User: How can a nanobody grip a mostly helical surface where small alanines lie among charged side chains, many of them acidic? The target is a putative pterin-4-alpha-carbinolamine dehydratase.

Target sequence: MQDRIDELTQWQSADDALHARFLTGSFVSGVRFINAIADAAEAAGHHPDVDLRFPHVDISLTSHDAGSITDKDIDLANEISQIAGDQGIDAEI

Starting nanobody: QLQLVESGGGLVQAGGSMRLSCAASRNVKYVLIGWHRQAPGKQRELVAKIRRTSTDYADSVKGRFTISRDNTKNTVYLQMNSLKVEDTAVYYCAAEFFLAGFTYWGQGTQVTVSS

Model: It has to cover the nonpolar patches while accommodating the charges around them. Every structure and binding outcome here is predicted rather than measured. Numbering runs sequentially along each chain, with no antibody scheme.

User: In the binder's CDR3, Leu99 rests against target Ala38 and Asp39, and its backbone hydrogen-bonds to Asp39. Would the L99V mutant be a stronger or a weaker candidate?

Model: Weaker, the prediction suggests, so Leu99 stays. No reliable bound arrangement emerges. Valine is shorter and branches next to the backbone, so it may not reach the helix as well.

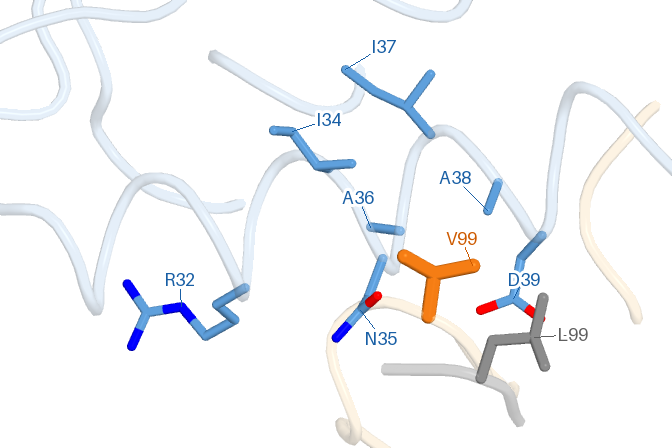
L99V is overlaid on the parent's pose near target Ala38 and Asp39, with the old side chain gray, the new one orange and target residues blue. Here and below, any dashes link polar atoms that lie close in one sampled model; the discussion ignores those that don't recur across predictions.

User: Does L99Y, replacing that same leucine, weaken the interaction?

Model: No, the modelled interaction tightens, and this mutant becomes the parent sequence. Tyr99 keeps leucine's contacts and also reaches target Asn35 and Glu42. Its broad ring probably covers more of the helix, while its hydroxyl tolerates the polar surroundings.

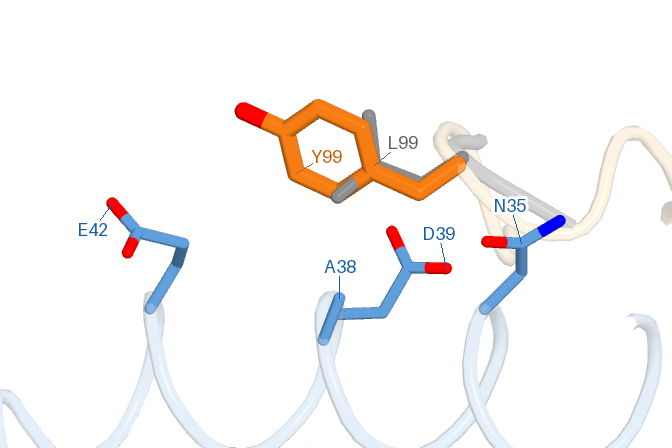
L99Y is shown with target Asn35, Ala38, Asp39 and Glu42.

User: Arg26 in CDR1 forms salt bridges with target Glu79 and Asp86 and lies against Gln82. Is R26Y a better binder, a worse one, or equivalent?

Model: A far worse binder, by prediction, with no dependable placement on the target. Tyrosine has no positive charge, so losing both salt bridges is the likely cause.

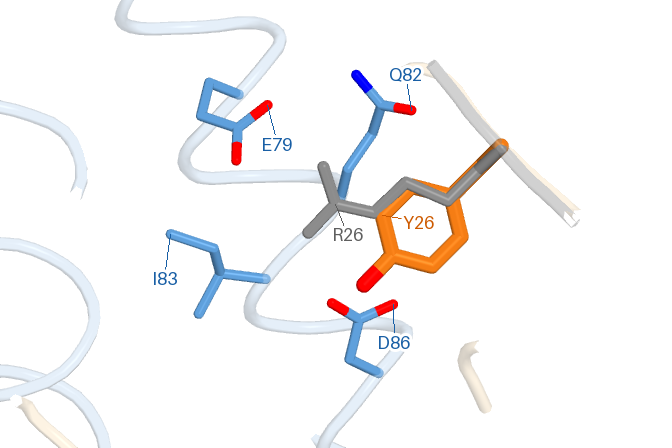
R26Y is overlaid on the parent's pose beside target Glu79, Gln82, Ile83 and Asp86.

User: Phe102 in CDR3 only grazes target Arg32 and Gln87. True or false: relative to the parent sequence, F102E would favor binding.

Model: True, as computed, and F102E is carried forward. Glu102 forms a salt bridge with target Arg32, although binder Arg52 in CDR2 stops packing against target Ala43. A charge pair seems worth more here than a loosely placed ring.

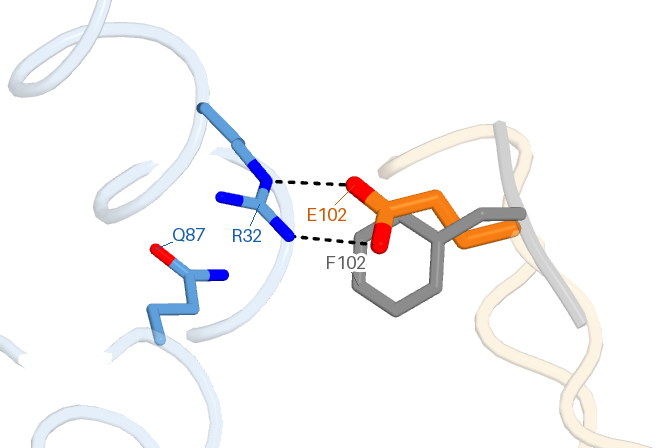
F102E is shown with target Arg32 and Gln87.

User: In this parent, binder Tyr99 lies against target Asn35, Ala38 and Asp39. Is binding worse or better with Y99N?

Model: Predicted binding is much worse. Asn99 keeps the backbone hydrogen bond to Asp39 and adds another bond to it, but loses Ala38. Binder Phe97 loses its packing on Asp39 and Ala100 its backbone bond there, while binder Tyr30 gains contact with target Ala40. An extra hydrogen bond apparently cannot replace the ring's support of the loop.

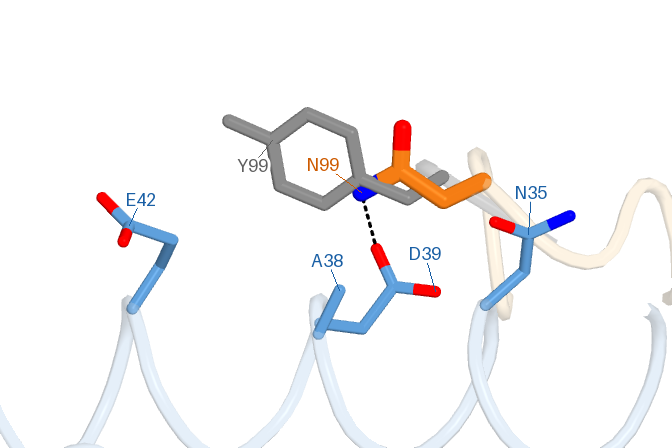
Y99N is shown with target Asn35, Ala38, Asp39 and Glu42.

User: Phe97 in CDR3 sits on target Ala36 and Asp39. Would F97L make a stronger or a weaker candidate?

Model: A much weaker one, according to the model. The nanobody adopts a different pose, with Leu97 against target Gln12 and Ile93. That suggests the aromatic ring helps hold CDR3 at the original site.

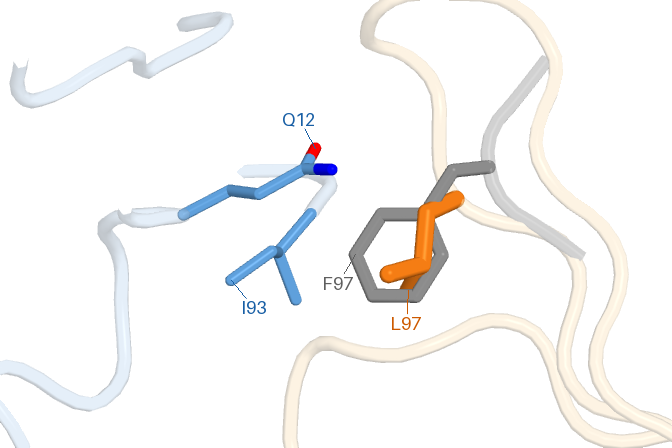
F97L is shown with target Gln12 and Ile93, with the parent overlaid on the mutant's pose.

User: R26K keeps the positive charge that pairs with target Glu79 and Asp86. Does it weaken the interaction?

Model: Yes, it sharply weakens the predicted interaction, and no convincing complex forms. Since tyrosine and lysine both fall short, the site probably needs arginine's broad guanidinium group, which can engage two carboxylates more readily than lysine's single amine.

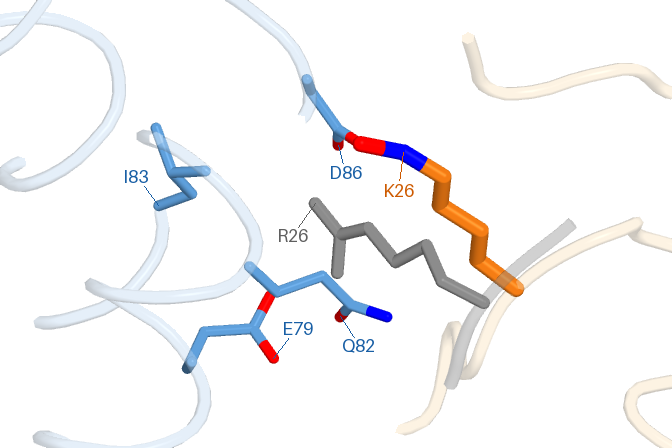
R26K is shown with target Glu79, Gln82, Ile83 and Asp86.

User: Val31 in CDR1 makes only glancing contact with target Glu79. How does V31M rate: better, worse or equivalent?

Model: Far worse in the prediction, with no settled pose. So slight a contact does not explain this, though the longer methionine might disturb the shape of CDR1.

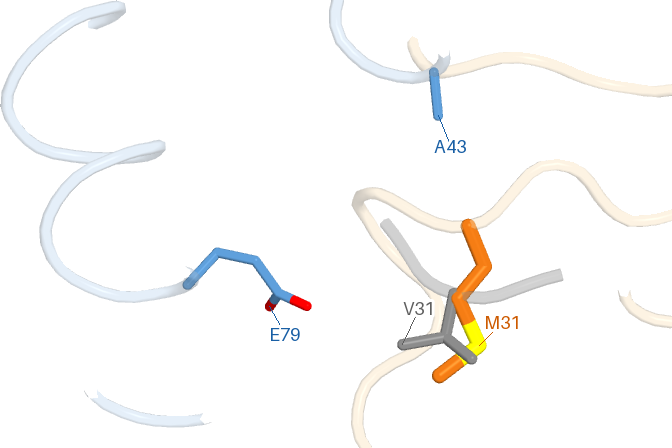
V31M is shown with target Ala43 and Glu79.

User: Tyr104 in CDR3 just brushes target Arg32. True or false: Y104E would favor binding.

Model: False; it is expected to disfavor binding strongly, and the binder's placement becomes uncertain. Target Arg32 already pairs with binder Glu102, so a second acid may add only repulsion. The tyrosine may also support the loop.

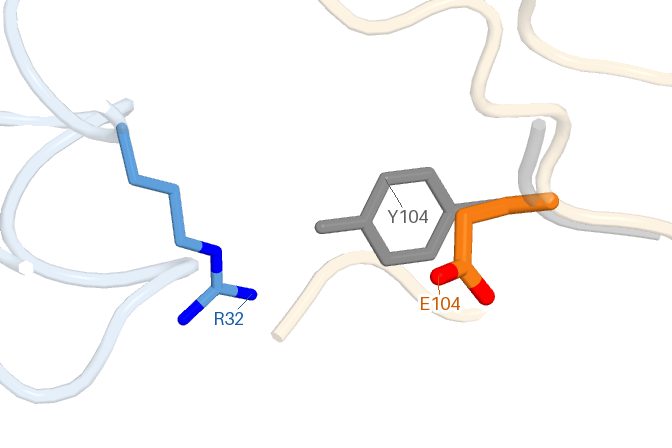
Y104E is overlaid on the parent's pose near target Arg32.

User: Ala100 in CDR3 nestles against target Asn35 and Ala36, with a backbone hydrogen bond to Asp39. Is binding worse or better with A100L?

Model: Much worse, as modelled. Leu100 makes no consistent target contact. Binder Arg52 loses its bond to the target Ala43 backbone and its packing on Ala44, and binder Phe97 leaves target Ala36. Leucine is probably too bulky and pushes the surfaces apart.

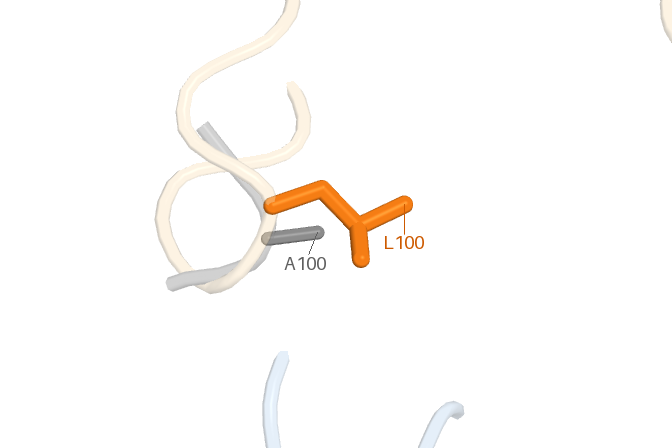
A100L is shown with the parent overlaid on the mutant's pose and no target residue near enough to draw.

User: Phe98 in CDR3 contacts target Asp39 through a backbone hydrogen bond. Would F98S be a stronger or a weaker candidate?

Model: Neither; predicted binding is about the same, and the parent sequence keeps Phe98. Ser98 makes the same backbone bond, which suggests the ring contributes little here.

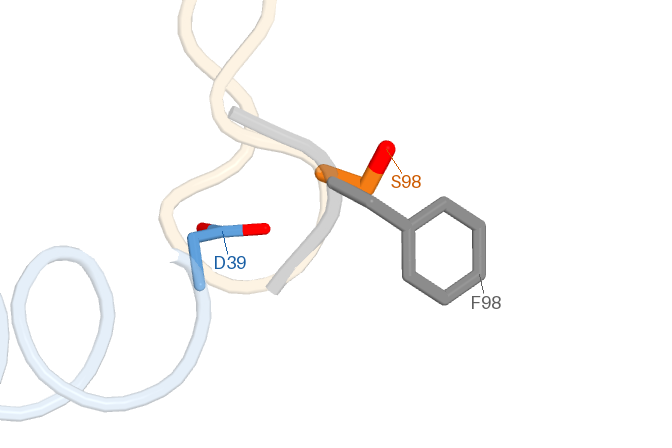
F98S is shown with target Asp39.

User: Y99H puts a different ring where tyrosine meets target Asn35, Ala38 and Asp39. Does it weaken the interaction?

Model: Yes, the computed interaction weakens. Like asparagine, His99 keeps the backbone bond and adds a hydrogen bond to Asp39, but loses Ala38. Its smaller ring may preserve some of tyrosine's packing, which would explain why it costs less than asparagine.

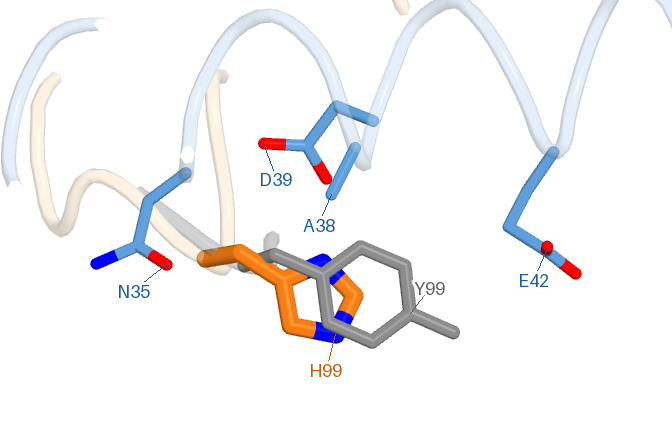
Y99H is shown with target Asn35, Ala38, Asp39 and Glu42.

User: Evaluate Y99Q, which replaces that same tyrosine along the helix: better binder, worse, or equivalent?

Model: A far worse binder is predicted, without a trustworthy pose. Glutamine has length but is flexible and polar. The series at this position points to a need for a broad packing surface.

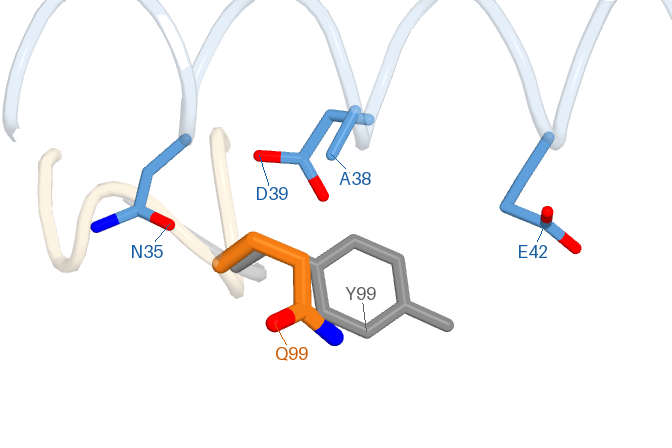
Y99Q is shown with target Asn35, Ala38, Asp39 and Glu42.

User: Tyr30 in CDR1 spans target Ala43, Ala44, Asp75 and Glu79. True or false: Y30A would favor binding.

Model: False; the model strongly disfavors it and finds no well-defined complex. A methyl group presumably cannot bridge the two helical stretches that the tyrosine covers.

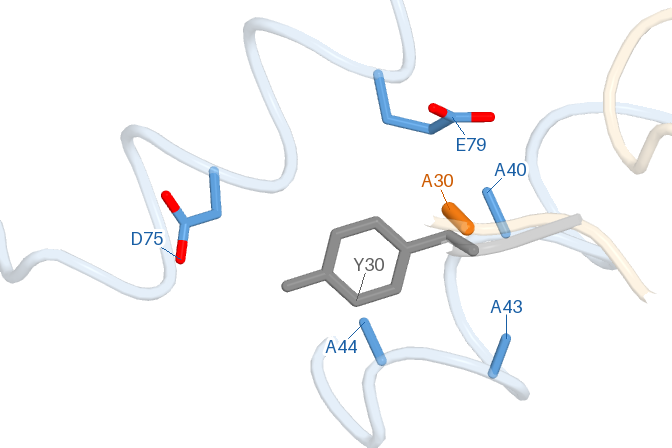
Y30A is overlaid on the parent's pose with target Ala40, Ala43, Ala44, Asp75 and Glu79.

User: Back at binder Phe98, whose backbone bonds to target Asp39, is binding worse or better with F98P?

Model: Better, by prediction, so F98P joins the parent sequence. Proline has no backbone NH to donate and only skims Asp39, while binder Leu2 in the framework gains contact with target Asp86. Proline may stiffen CDR3 in a suitable shape, outweighing the lost bond. That would fit serine making little difference here.

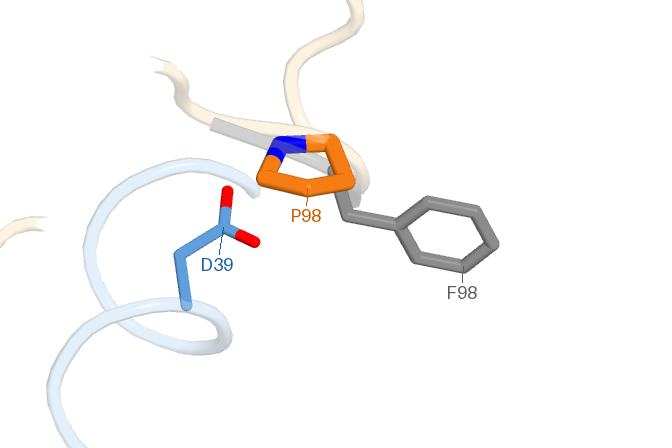
F98P is shown with target Asp39.

User: Binder Phe97 now touches target Ala36, Asp39 and Ile83. Would F97M be a stronger or a weaker candidate?

Model: Weaker, the model suggests, so Phe97 stays. Met97 makes only marginal contact with target Asp39 and Asp86. As with leucine, being hydrophobic seems insufficient without the flat ring.

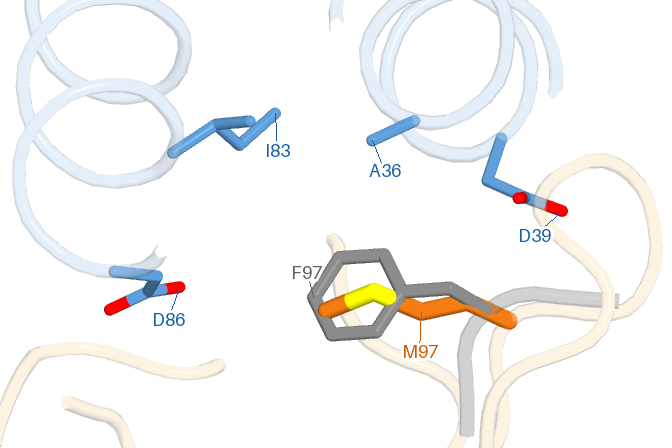
F97M is shown with target Ala36, Asp39, Ile83 and Asp86.

User: Which design ranks highest overall?

Model: The F98P/L99Y/F102E mutant, which has a confidently modelled interface and is predicted to bind far better than the start.

Its sequence: QLQLVESGGGLVQAGGSMRLSCAASRNVKYVLIGWHRQAPGKQRELVAKIRRTSTDYADSVKGRFTISRDNTKNTVYLQMNSLKVEDTAVYYCAAEFPYAGETYWGQGTQVTVSS

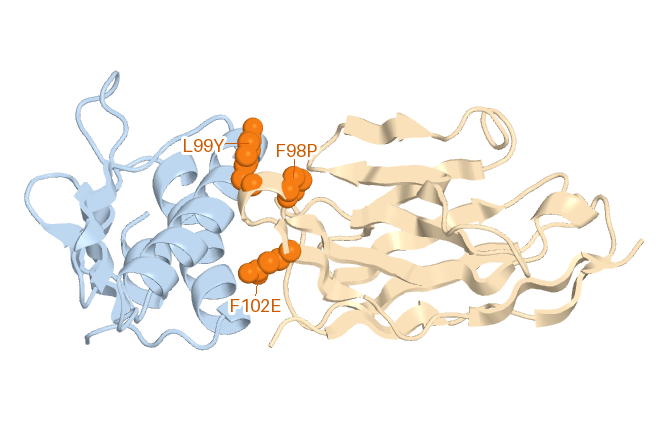
The whole complex is shown with the target pale blue, the binder pale orange and the F98P/L99Y/F102E side chains as orange spheres.

User: What does this target want from a binder?

Model: The predictions favor a CDR3 fitted closely around target Asp39, with backbone hydrogen bonds from binder positions 99 and 100. That loop does best with phenylalanine at 97, proline at 98, a broad tyrosine at 99, a small alanine at 100 and glutamate at 102 facing target Arg32.

In CDR1, they favor Arg26 pairing with target Glu79 and Asp86, and Tyr30 covering target Ala43, Ala44 and Glu79. Binder Arg51 and Arg52 also meet that alanine patch, and Leu2 meets target Asp86, though no mutation tests these three.

They disfavor smaller or flexible replacements for the rings at 30, 97 and 99, extra bulk at 100, and even lysine at 26. Methionine at 31 and glutamate at 104 also fare badly, so a position with little target contact is not necessarily free to change.